Student: The target is the Dhrs4 protein from Bilateria, and the binder is a minibinder of 64 residues. Which part of the target does it cover? These are the two sequences we begin with.
Target: MQRAGLLLGSWTQAWKSVRMASSGVTRRNPLSNKVALVTASTDGIGFAIARRLAEDGAHVVVSSRKQENVDRAVATLQGEGLSVTGIVCHVGKPEDRERLVTTAVKLHQGIDILVSNAAVNPFFGNILDTTEEVWDKVLSINVKATAMLIKAVVPEMEKRGGGSVVIVSSIGAFTPFPVRS
Starting design: SRLFIIKIIRFPDRDGYVVIIIDVGDPGEPIIRVRTFRFRNGRLIDYEAYDAPREELFEVLFFN

Structure prediction before any mutation:
């Protein structure tokens, strides 16, 4: 069992080489030929993850609910020389989820990495003010949609010998009492 | 808000999977806390916990 954080010297050099290679093209592409599908990825942390995956050599599919946001994200990342395509998808809608997966597979012959980025933050305040309607939306977007995406994507990953699922979650979205300093 | 990231490696060797839970912490915290659970045939067979520098987050998620 390796403690990755304690080998700073050689890891620091490798890490710097990877960052420099993104500007030098093809020097080191640790995710070369990998296909990544990132939900809610036209802004925020999802966009940052998508950019970094593409910088590391992956073909990245970005998605969000609004065409204009998808177009902007794609244009930005392609303008940086990155391999990125976009698909409009409301992850709460089954037909959108199915189309997202089948389109990504058609474009890139498979999926190796799924990043499910929870997009709904229903409440910053007291849980006592949260309605059933808000909770229904949270469960539909943050839990059911992620589970259904995994169910759709895992068979495609298995066809390519395996894959990785990354779920980004904010505990704050589900805690009843926000932390106060 | 406190951010957690869960990585699942499906079929890293034909008989199992790995779940990695990363407590990214609050913005500005210098470390992330990584906990790795290895499963085989539905049973937990190994567990490891360690801290790593925050700048290694993407490496933990995507390179290993």
């Amino acid at each position: 069992m390796q403690r990755a954080g304690l080998l700073l010297g050689s890891w620091t050099q490798a890490w710097k080489s990877v960052r420099m290679a993104s500007s030098g093209v093809t020097r080191r592409n640790p995710l070369s030929n990998k296909v990544a599908l990132v939900t809610a990825s036209t802004d925020g942390i999802g966009f940052a993850i998508a950019r970094r995956l593409a910088e590391d050599g992956a073909h990245v599919v970005v998605s969000s609910r609004k065409q204009e946001n998808v177009d902007r994200a794609v244009a930005t990342l392609q303008g940086e020389g990155l391999s990125v395509t976009g698909i409009v998808c409301h992850v709460g809608k089954p037909e959108d989820r199915e189309r997202l997966v089948t389109t990504a597979v058609k474009l890139h012959q498979g999926i190796d990495i799924l990043v499910s980025n929870a997009a709904v933050n229903p409440f910053f305040g007291n849980i006592l003010d949260t309605t059933e309607e808000v909770w229904d939306k949270v469960l539909s977007i943050n839990v059911k949609a992620t589970a259904m995406l995994i169910k759709a994507v895992v068979p495609e990953m298995e066809k390519r010998g395996g894959g990785s699922v990354v779920i980004v979650s904010s505990i704050g979205a589900f805690t009843p009492f926000p932390v106060r300093s | 808000s406190r951010l957690f990231i869960i990585k699942i490696i499906r079929f890293p060797d034909r008989d199992g999977y790995v779940v990695i839970i990363i407590d990214v912490g609050d913005p500005g915290e210098p470390i992330i806390r990584v906990r790795t659970f290895r499963f085989r045939n539905g049973r937990l067979i190994d567990y490891e916990a360690y801290d790593a520098p925050r700048e290694e987050l993407f490496e933990v998620l995507f390179f290993n």

Tutor: It covers a mostly greasy surface with a few charges at its rim. One side is a target strand, Gly163 to Ser169, whose edge is open for pairing. Beside it lie two helices, one carrying Trp11, Ala14 and Trp15, the other Ile49, Arg52, Leu53 and Asp56. Glu158 adds a negative charge near one end. No laboratory measurement stands behind any of this: structures and binding effects alike are computed.

The starting binder lays its first strand along the target's strand, with backbone hydrogen bonds from Phe4, Ile6, Ile8 and Arg10. Its helix sets Phe62 among the target's Leu31, Ile49, Leu53, Ile113, Val115 and Val166. The side chain of Arg10 forms a salt bridge with Glu158.

Student: The first step has two swaps on the binder's helix: tryptophan in place of Arg54 and tyrosine in place of Phe58. What happens?

Tutor: The predicted effect is positive, so both swaps enter the working design. Arg54 had no steady contact with the target, whereas Trp54 packs against Trp11, Ala14 and Val18. Phe58 touched only Arg52; Tyr58 reaches Trp15, Arg52, Leu53 and Asp56, and hydrogen-bonds to Asp56. The likely reason is more aromatic surface on a greasy patch, plus a polar group for Asp56. The pose also shifts, bringing Leu3 and Pro27 onto Trp11, so the two swaps can't be credited separately.

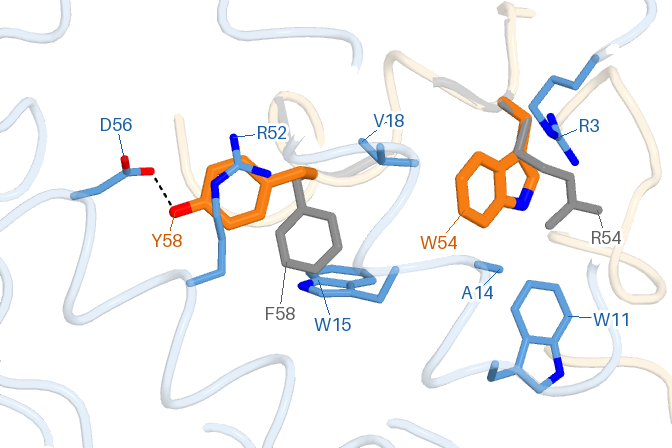
Tryptophan in place of Arg54 and tyrosine in place of Phe58, with the old side chains in gray, the new ones in orange and target residues including Trp11, Trp15, Arg52 and Asp56 in blue. Only one of the repeated predictions is pictured each time, with dashes for its possible hydrogen bonds; the text counts only contacts that most of the models share.

Student: Next come methionine in place of Pro30, in a loop, and leucine in place of Phe62, on the helix.

Tutor: This is a far poorer predicted binder, and the working design stays as it is. Phe62 packs on Trp15, Ile49, Leu53, Ile113, Val115 and Val166, while Pro30 has no steady contact. The model can't place the variant reliably, so there are no new contacts to read. Losing the aromatic ring may matter, but the swaps came as a pair.

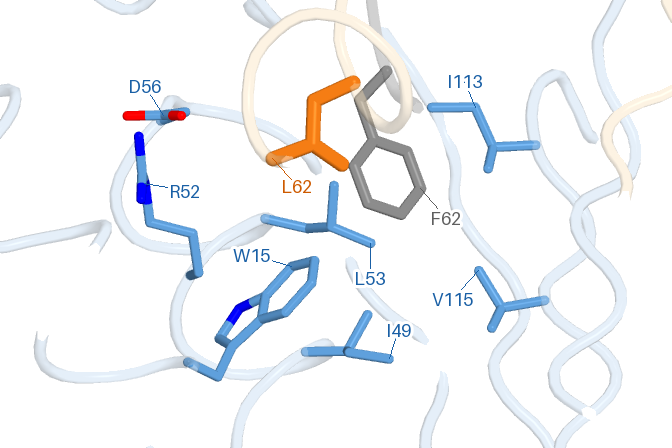
Leucine in place of Phe62, near the target's Trp15, Ile49, Leu53 and Ile113.

Student: What about lysine in place of Phe62, together with leucine in place of Phe63, its neighbor just past the helix?

Tutor: The predicted effect is strongly negative, and neither swap is kept. Phe63 packs on the target's Pro30 and Leu31, beside the pocket that Phe62 fills. Again no dependable placement emerges. A positive charge among greasy side chains is a plausible cause, though leucine at 63 could contribute.

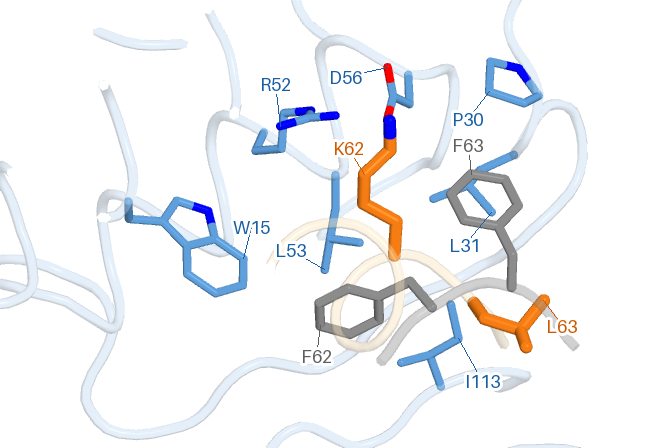
Lysine in place of Phe62 and leucine in place of Phe63, near the target's Trp15, Pro30, Leu31 and Leu53.

Student: Now the first strand: glutamate in place of Phe4, along with methionine in place of Glu55 on the helix.

Tutor: Far poorer, by prediction, so the working design is unchanged. Phe4 packs on the target's Ile171, and its backbone hydrogen-bonds to Ser169. Glu55 merely grazes Val18. The variant's pose is too uncertain to interpret, but a charged side chain probably suits the spot beside Ile171 badly.

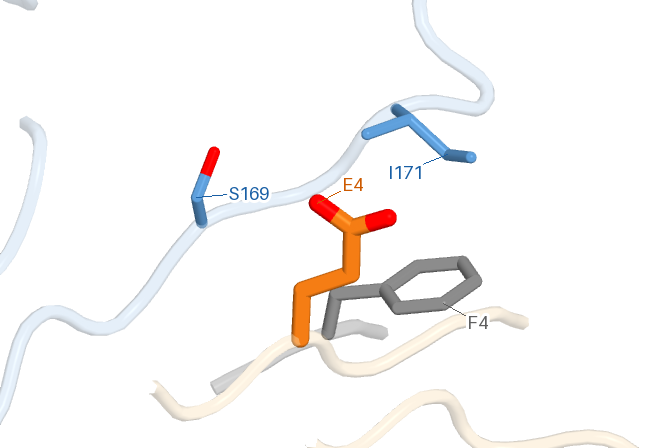
Glutamate in place of Phe4, near the target's Ser169 and Ile171.

Student: Then a single swap farther along that strand: isoleucine in place of Arg10.

Tutor: It makes a poorer predicted binder, and Arg10 stays. Arginine packs on Val154 and Glu158 and forms a salt bridge with Glu158. Isoleucine keeps the backbone hydrogen bond to Gly163 and packs on Val154 and Gly163, but it has no charge to offer Glu158. That lost charge pairing is a likely reason. The pose shifts too, and Leu3, Val24 and Pro27 come away from Trp11.

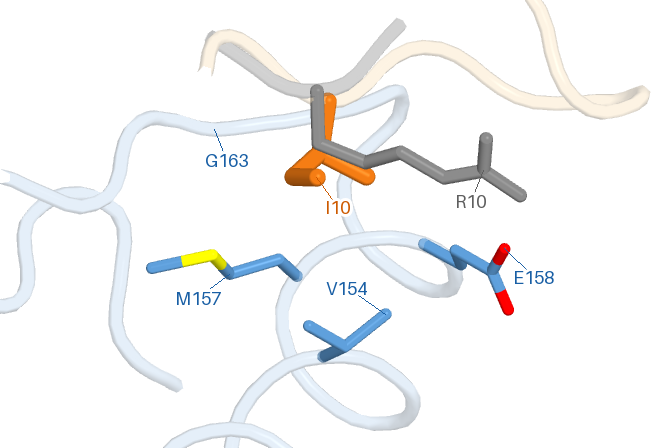
Isoleucine in place of Arg10, near the target's Val154, Met157, Glu158 and Gly163.

Student: The next step puts leucine in place of both Phe4 and Phe62.

Tutor: The predicted effect is negative, and large. The working design keeps both phenylalanines, one on Ile171 and the other in the pocket around Leu53 and Ile113. No trustworthy pose comes back. Leucine is greasy but not aromatic, so the loss of ring contacts may be to blame; which position matters more can't be told from this pair.

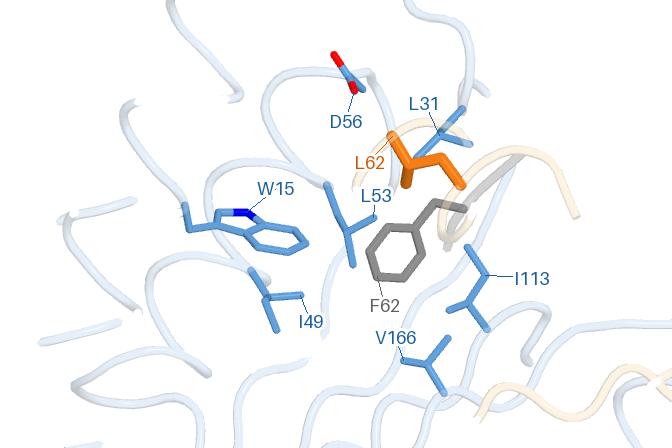
Leucine in place of Phe62, near the target's Trp15, Leu31, Ile49 and Val166.

Student: Here is a gentler-looking one: isoleucine in place of Leu3, near the start of the first strand.

Tutor: Even so, it is a poorer predicted binder, and Leu3 remains. Both side chains pack on the target's Trp11, and they are the same size and equally greasy. The contacts don't explain the drop.

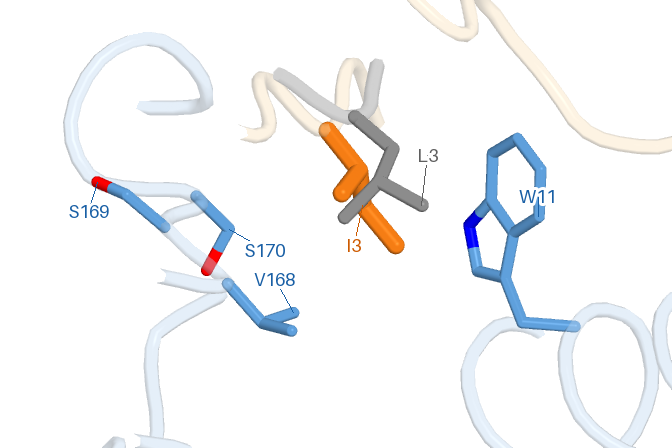
Isoleucine in place of Leu3, near the target's Trp11, Val168, Ser169 and Ser170.

Student: And methionine in place of Pro27, in a loop?

Tutor: That one is negative as well, so the proline is retained. Pro27 packs on Trp11, but Met27 finds no steady partner. The pose moves, and Val24 and Trp54 also lose their packing on Trp11. Methionine is flexible where proline is rigid, which may explain why the contact isn't held.

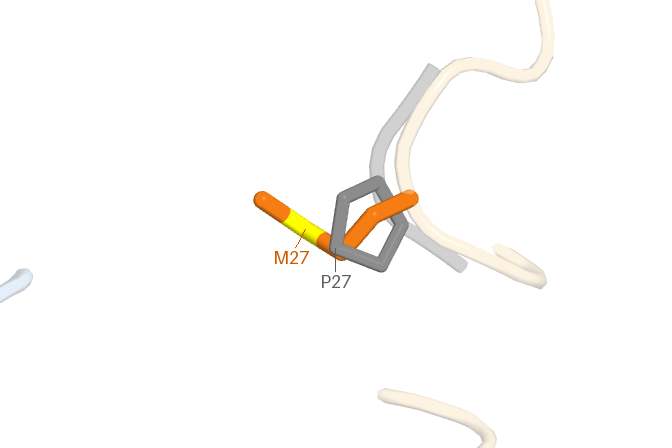
Methionine in place of Pro27, with no target residue close enough to be drawn.

Student: Back to the helix, with one swap alone: methionine in place of Phe62.

Tutor: Far poorer as a predicted binder, and this time there is no partner swap to share the blame. The working design keeps Phe62 and its contacts with Trp15, Ile49, Leu53, Ile113, Val115 and Val166. The variant has no reliable pose. Methionine is greasy, so greasiness alone seems not to be enough; the flat aromatic ring is probably what counts.

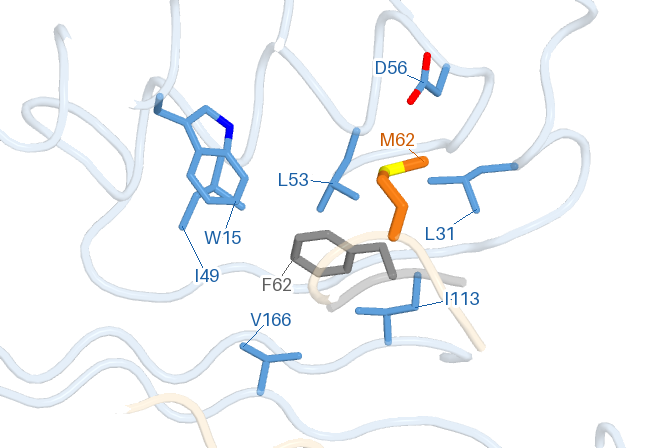
Methionine in place of Phe62, near the target's Trp15, Ile49, Leu53 and Ile113.

Student: Isoleucine in place of Arg10 returns, now paired with valine in place of Phe4. Does the company change anything?

Tutor: Yes, the predicted effect is positive, and both swaps join the working design. Val4 keeps the contact with Ile171 and the backbone hydrogen bond to Ser169. Ile10 packs on Val154 and Gly163, as it did alone. What differs is Arg14, in the loop after the strand, which now packs on Glu158 and forms a salt bridge with it. Perhaps Arg14 makes up for the charge lost at position 10. Valine at position 4 was not tried alone.

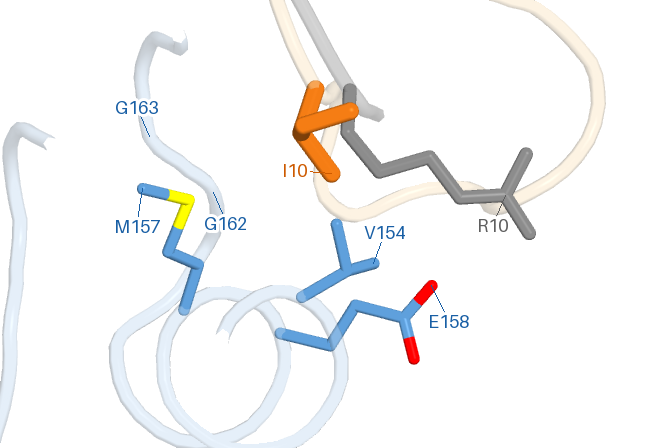
Isoleucine in place of Arg10, near the target's Val154, Met157, Glu158 and Gly163.

Student: The next pair sits at the binder's front end: proline in place of Arg2 and arginine in place of Val4.

Tutor: It is a much poorer predicted binder, and neither swap is taken up. Arg2 only skims Ser169 to Gly172, while Val4 packs on Ile171. With no confident placement, the new contacts are unknown. Charge at position 4 again looks out of place beside Ile171, but proline at position 2 may share the fault.

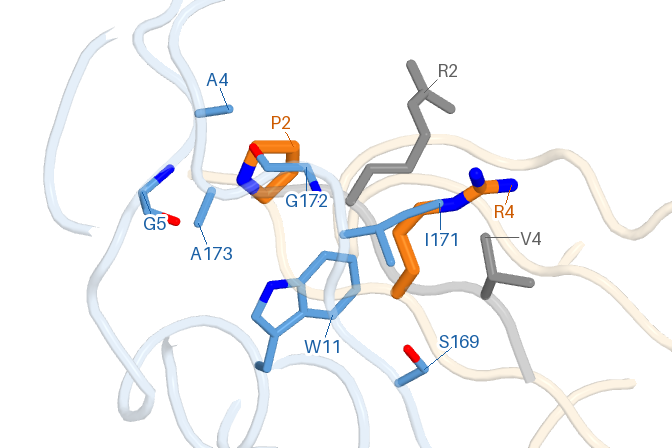
Proline in place of Arg2 and arginine in place of Val4, near the target's Trp11, Ser169, Ile171 and Gly172.

Student: Isoleucine in place of Pro12, in the loop that follows the first strand?

Tutor: Strongly negative, by prediction, so Pro12 stays. It packs on the target's Gly161, and Ile12 makes no steady contact. The pose shifts, and Ile6 no longer packs on Ile167. Proline's rigidity may help hold this loop in place.

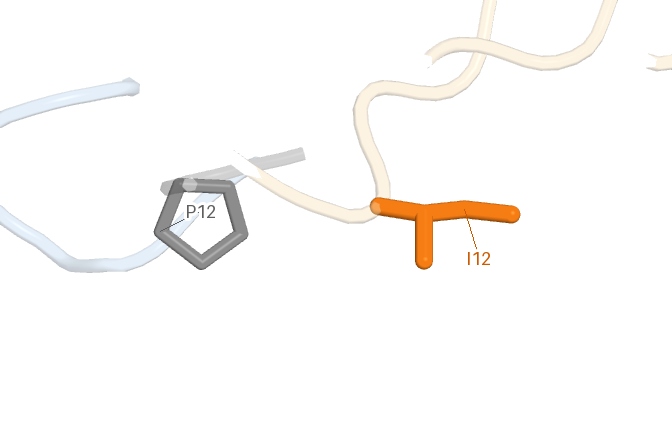
Isoleucine in place of Pro12, with no target residue close enough to be drawn.

Student: Now glutamate in place of Arg14, with phenylalanine in place of Tyr58.

Tutor: The result is a poorer predicted binder, and the working design keeps Arg14 and Tyr58. Glu14 loses the salt bridge to Glu158, which is no surprise between two negative charges. Phe58 still packs on Trp15, Arg52 and Leu53 and adds Val18, but the hydrogen bonds to Asp56 and to the backbone of Arg52 are gone. The two losses can't be weighed separately.

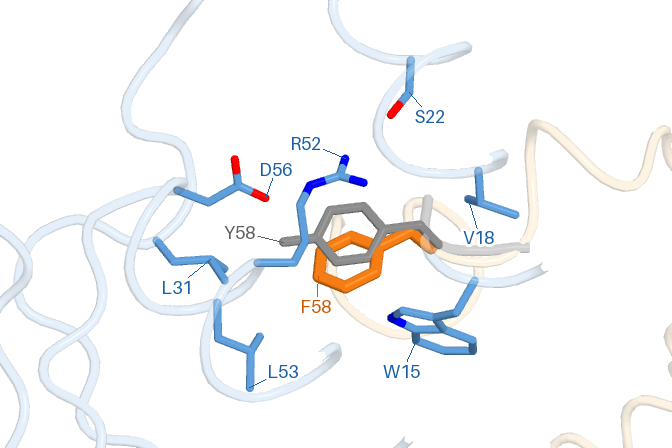
Phenylalanine in place of Tyr58, near the target's Trp15, Arg52, Leu53 and Asp56.

Student: Leucine in place of Val24, on the second strand, plus isoleucine in place of Phe62?

Tutor: Far poorer again in the predictions, and both swaps are dropped. This variant can be placed, so its contacts are informative. Phe62 touches Ile49, Leu53, Ile113, Val115 and Val166; Ile62 touches only Leu31 and Leu53. A smaller side chain without a ring probably fills the pocket less well. Leu24 also loses a faint touch on Trp11.

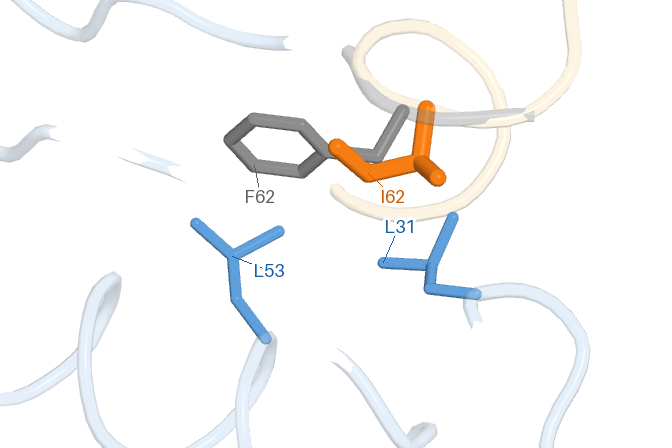
Isoleucine in place of Phe62, near the target's Leu31 and Leu53.

Student: What does aspartate in place of Gly28, in a loop, do?

Tutor: It gives a better predicted binder, and Asp28 is carried forward. Yet neither glycine nor aspartate has a steady contact with the target. Elsewhere, Lys7 and Leu61 gain packing on Val166, while Val4 loses its packing on Ile171. The contacts don't show how the swap brings this about.

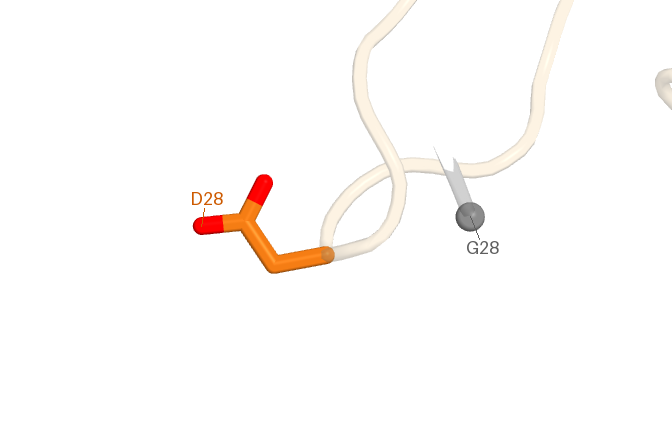
Aspartate in place of Gly28, with no target residue close enough to be drawn.

Student: Then histidine in place of Arg33, on the third strand, and alanine in place of Leu57, on the helix.

Tutor: The predicted effect is negative and large, so the working design holds. Position 33 has no steady contact before or after. Leu57 packs on Trp11, and Ala57 doesn't reach it. Alanine is probably too small here, though histidine can't be cleared. The pose shifts as well.

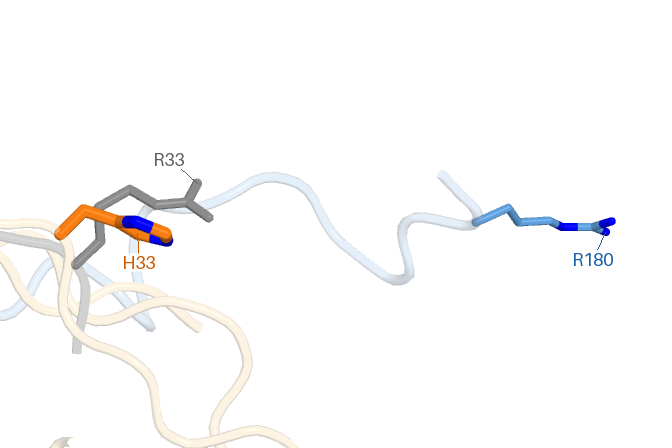
Histidine in place of Arg33, near the target's Arg180.

Student: Threonine in place of Ser1, at the very start of the chain?

Tutor: No real change is predicted, and Ser1 stays. Serine brushes the target's Leu7; threonine brushes Leu7 and Ser170. Both are small and polar, and this edge seems to carry little weight.

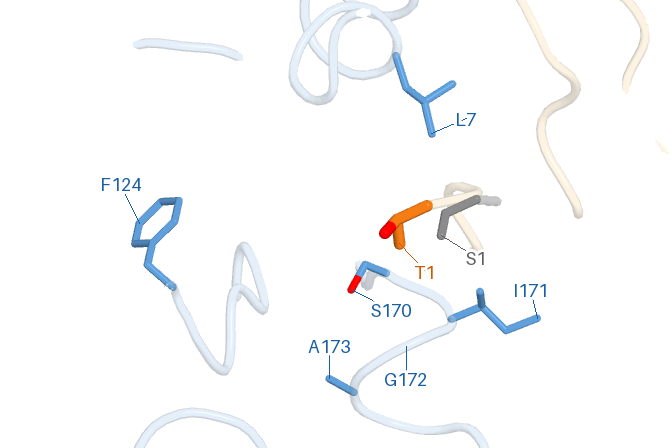
Threonine in place of Ser1, near the target's Leu7, Phe124, Ser170 and Ile171.

Student: And tryptophan at two helix positions at once, in place of Leu57 and of Glu59?

Tutor: A far poorer predicted binder results, and neither tryptophan is kept. Trp59 does pack on Trp15, where Glu59 had no steady contact. But Trp57 loses the packing on Trp11 that Leu57 provides, and the pose shifts. Tryptophan may simply be too bulky at 57, though the pair leaves that open.

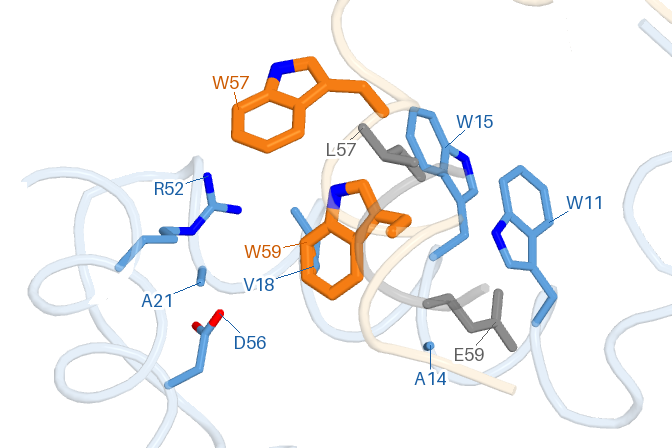
Tryptophan in place of Leu57 and of Glu59, near the target's Trp11, Trp15, Arg52 and Asp56.

Student: So which design is best overall, and how does it compare with the start?

Tutor: It is the working design as it stood after aspartate replaced Gly28. It carries Val4, Ile10, Asp28, Trp54 and Tyr58, and it is a far better predicted binder than the starting design.
Final design: SRLVIIKIIIFPDRDGYVVIIIDVGDPDEPIIRVRTFRFRNGRLIDYEAYDAPWEELYEVLFFN

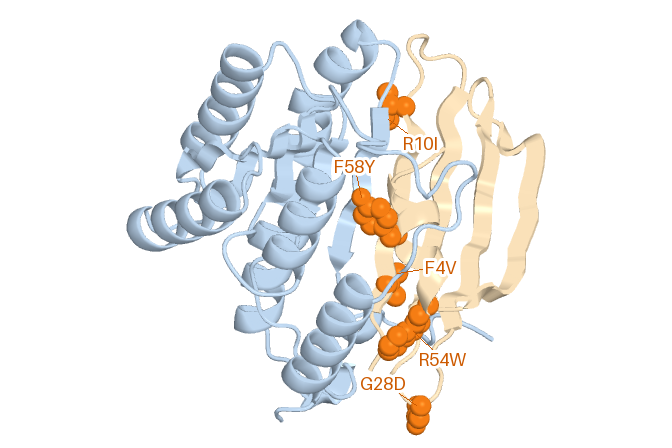
The whole final complex, with the target in pale blue, the binder in pale orange and the side chains that differ from the start as orange spheres.

Student: What, then, does this target want from a binder?

Tutor: The predictions favor a strand paired with the target's Gly163 to Ser169, and a helix that presents greasy and aromatic side chains. Position 62 gives the clearest lesson: keep phenylalanine. Methionine fails there alone, and leucine, lysine and isoleucine fail in pairs.

Around Trp11, they favor Leu3 and Pro27, each backed by a single swap, and Leu57, where alanine and tryptophan both do badly in company. Pro12 also looks worth keeping. Tyrosine suits position 58, where it can both pack and hydrogen-bond to Asp56, and tryptophan at 54 adds contact with the first helix; both rest on paired swaps.

Position 4 wants a greasy side chain, and valine serves in the final design. Glu158 wants a positive partner: Arg14 fills that role once position 10 is isoleucine, a swap that helps only alongside Val4.

Avoid charge at positions 4 and 62, and a negative charge at 14, though each of those tests included another swap. Don't count on look-alike replacements either, since isoleucine for Leu3 already costs something. And Asp28 is a reminder that a residue can help in the predictions without touching the target.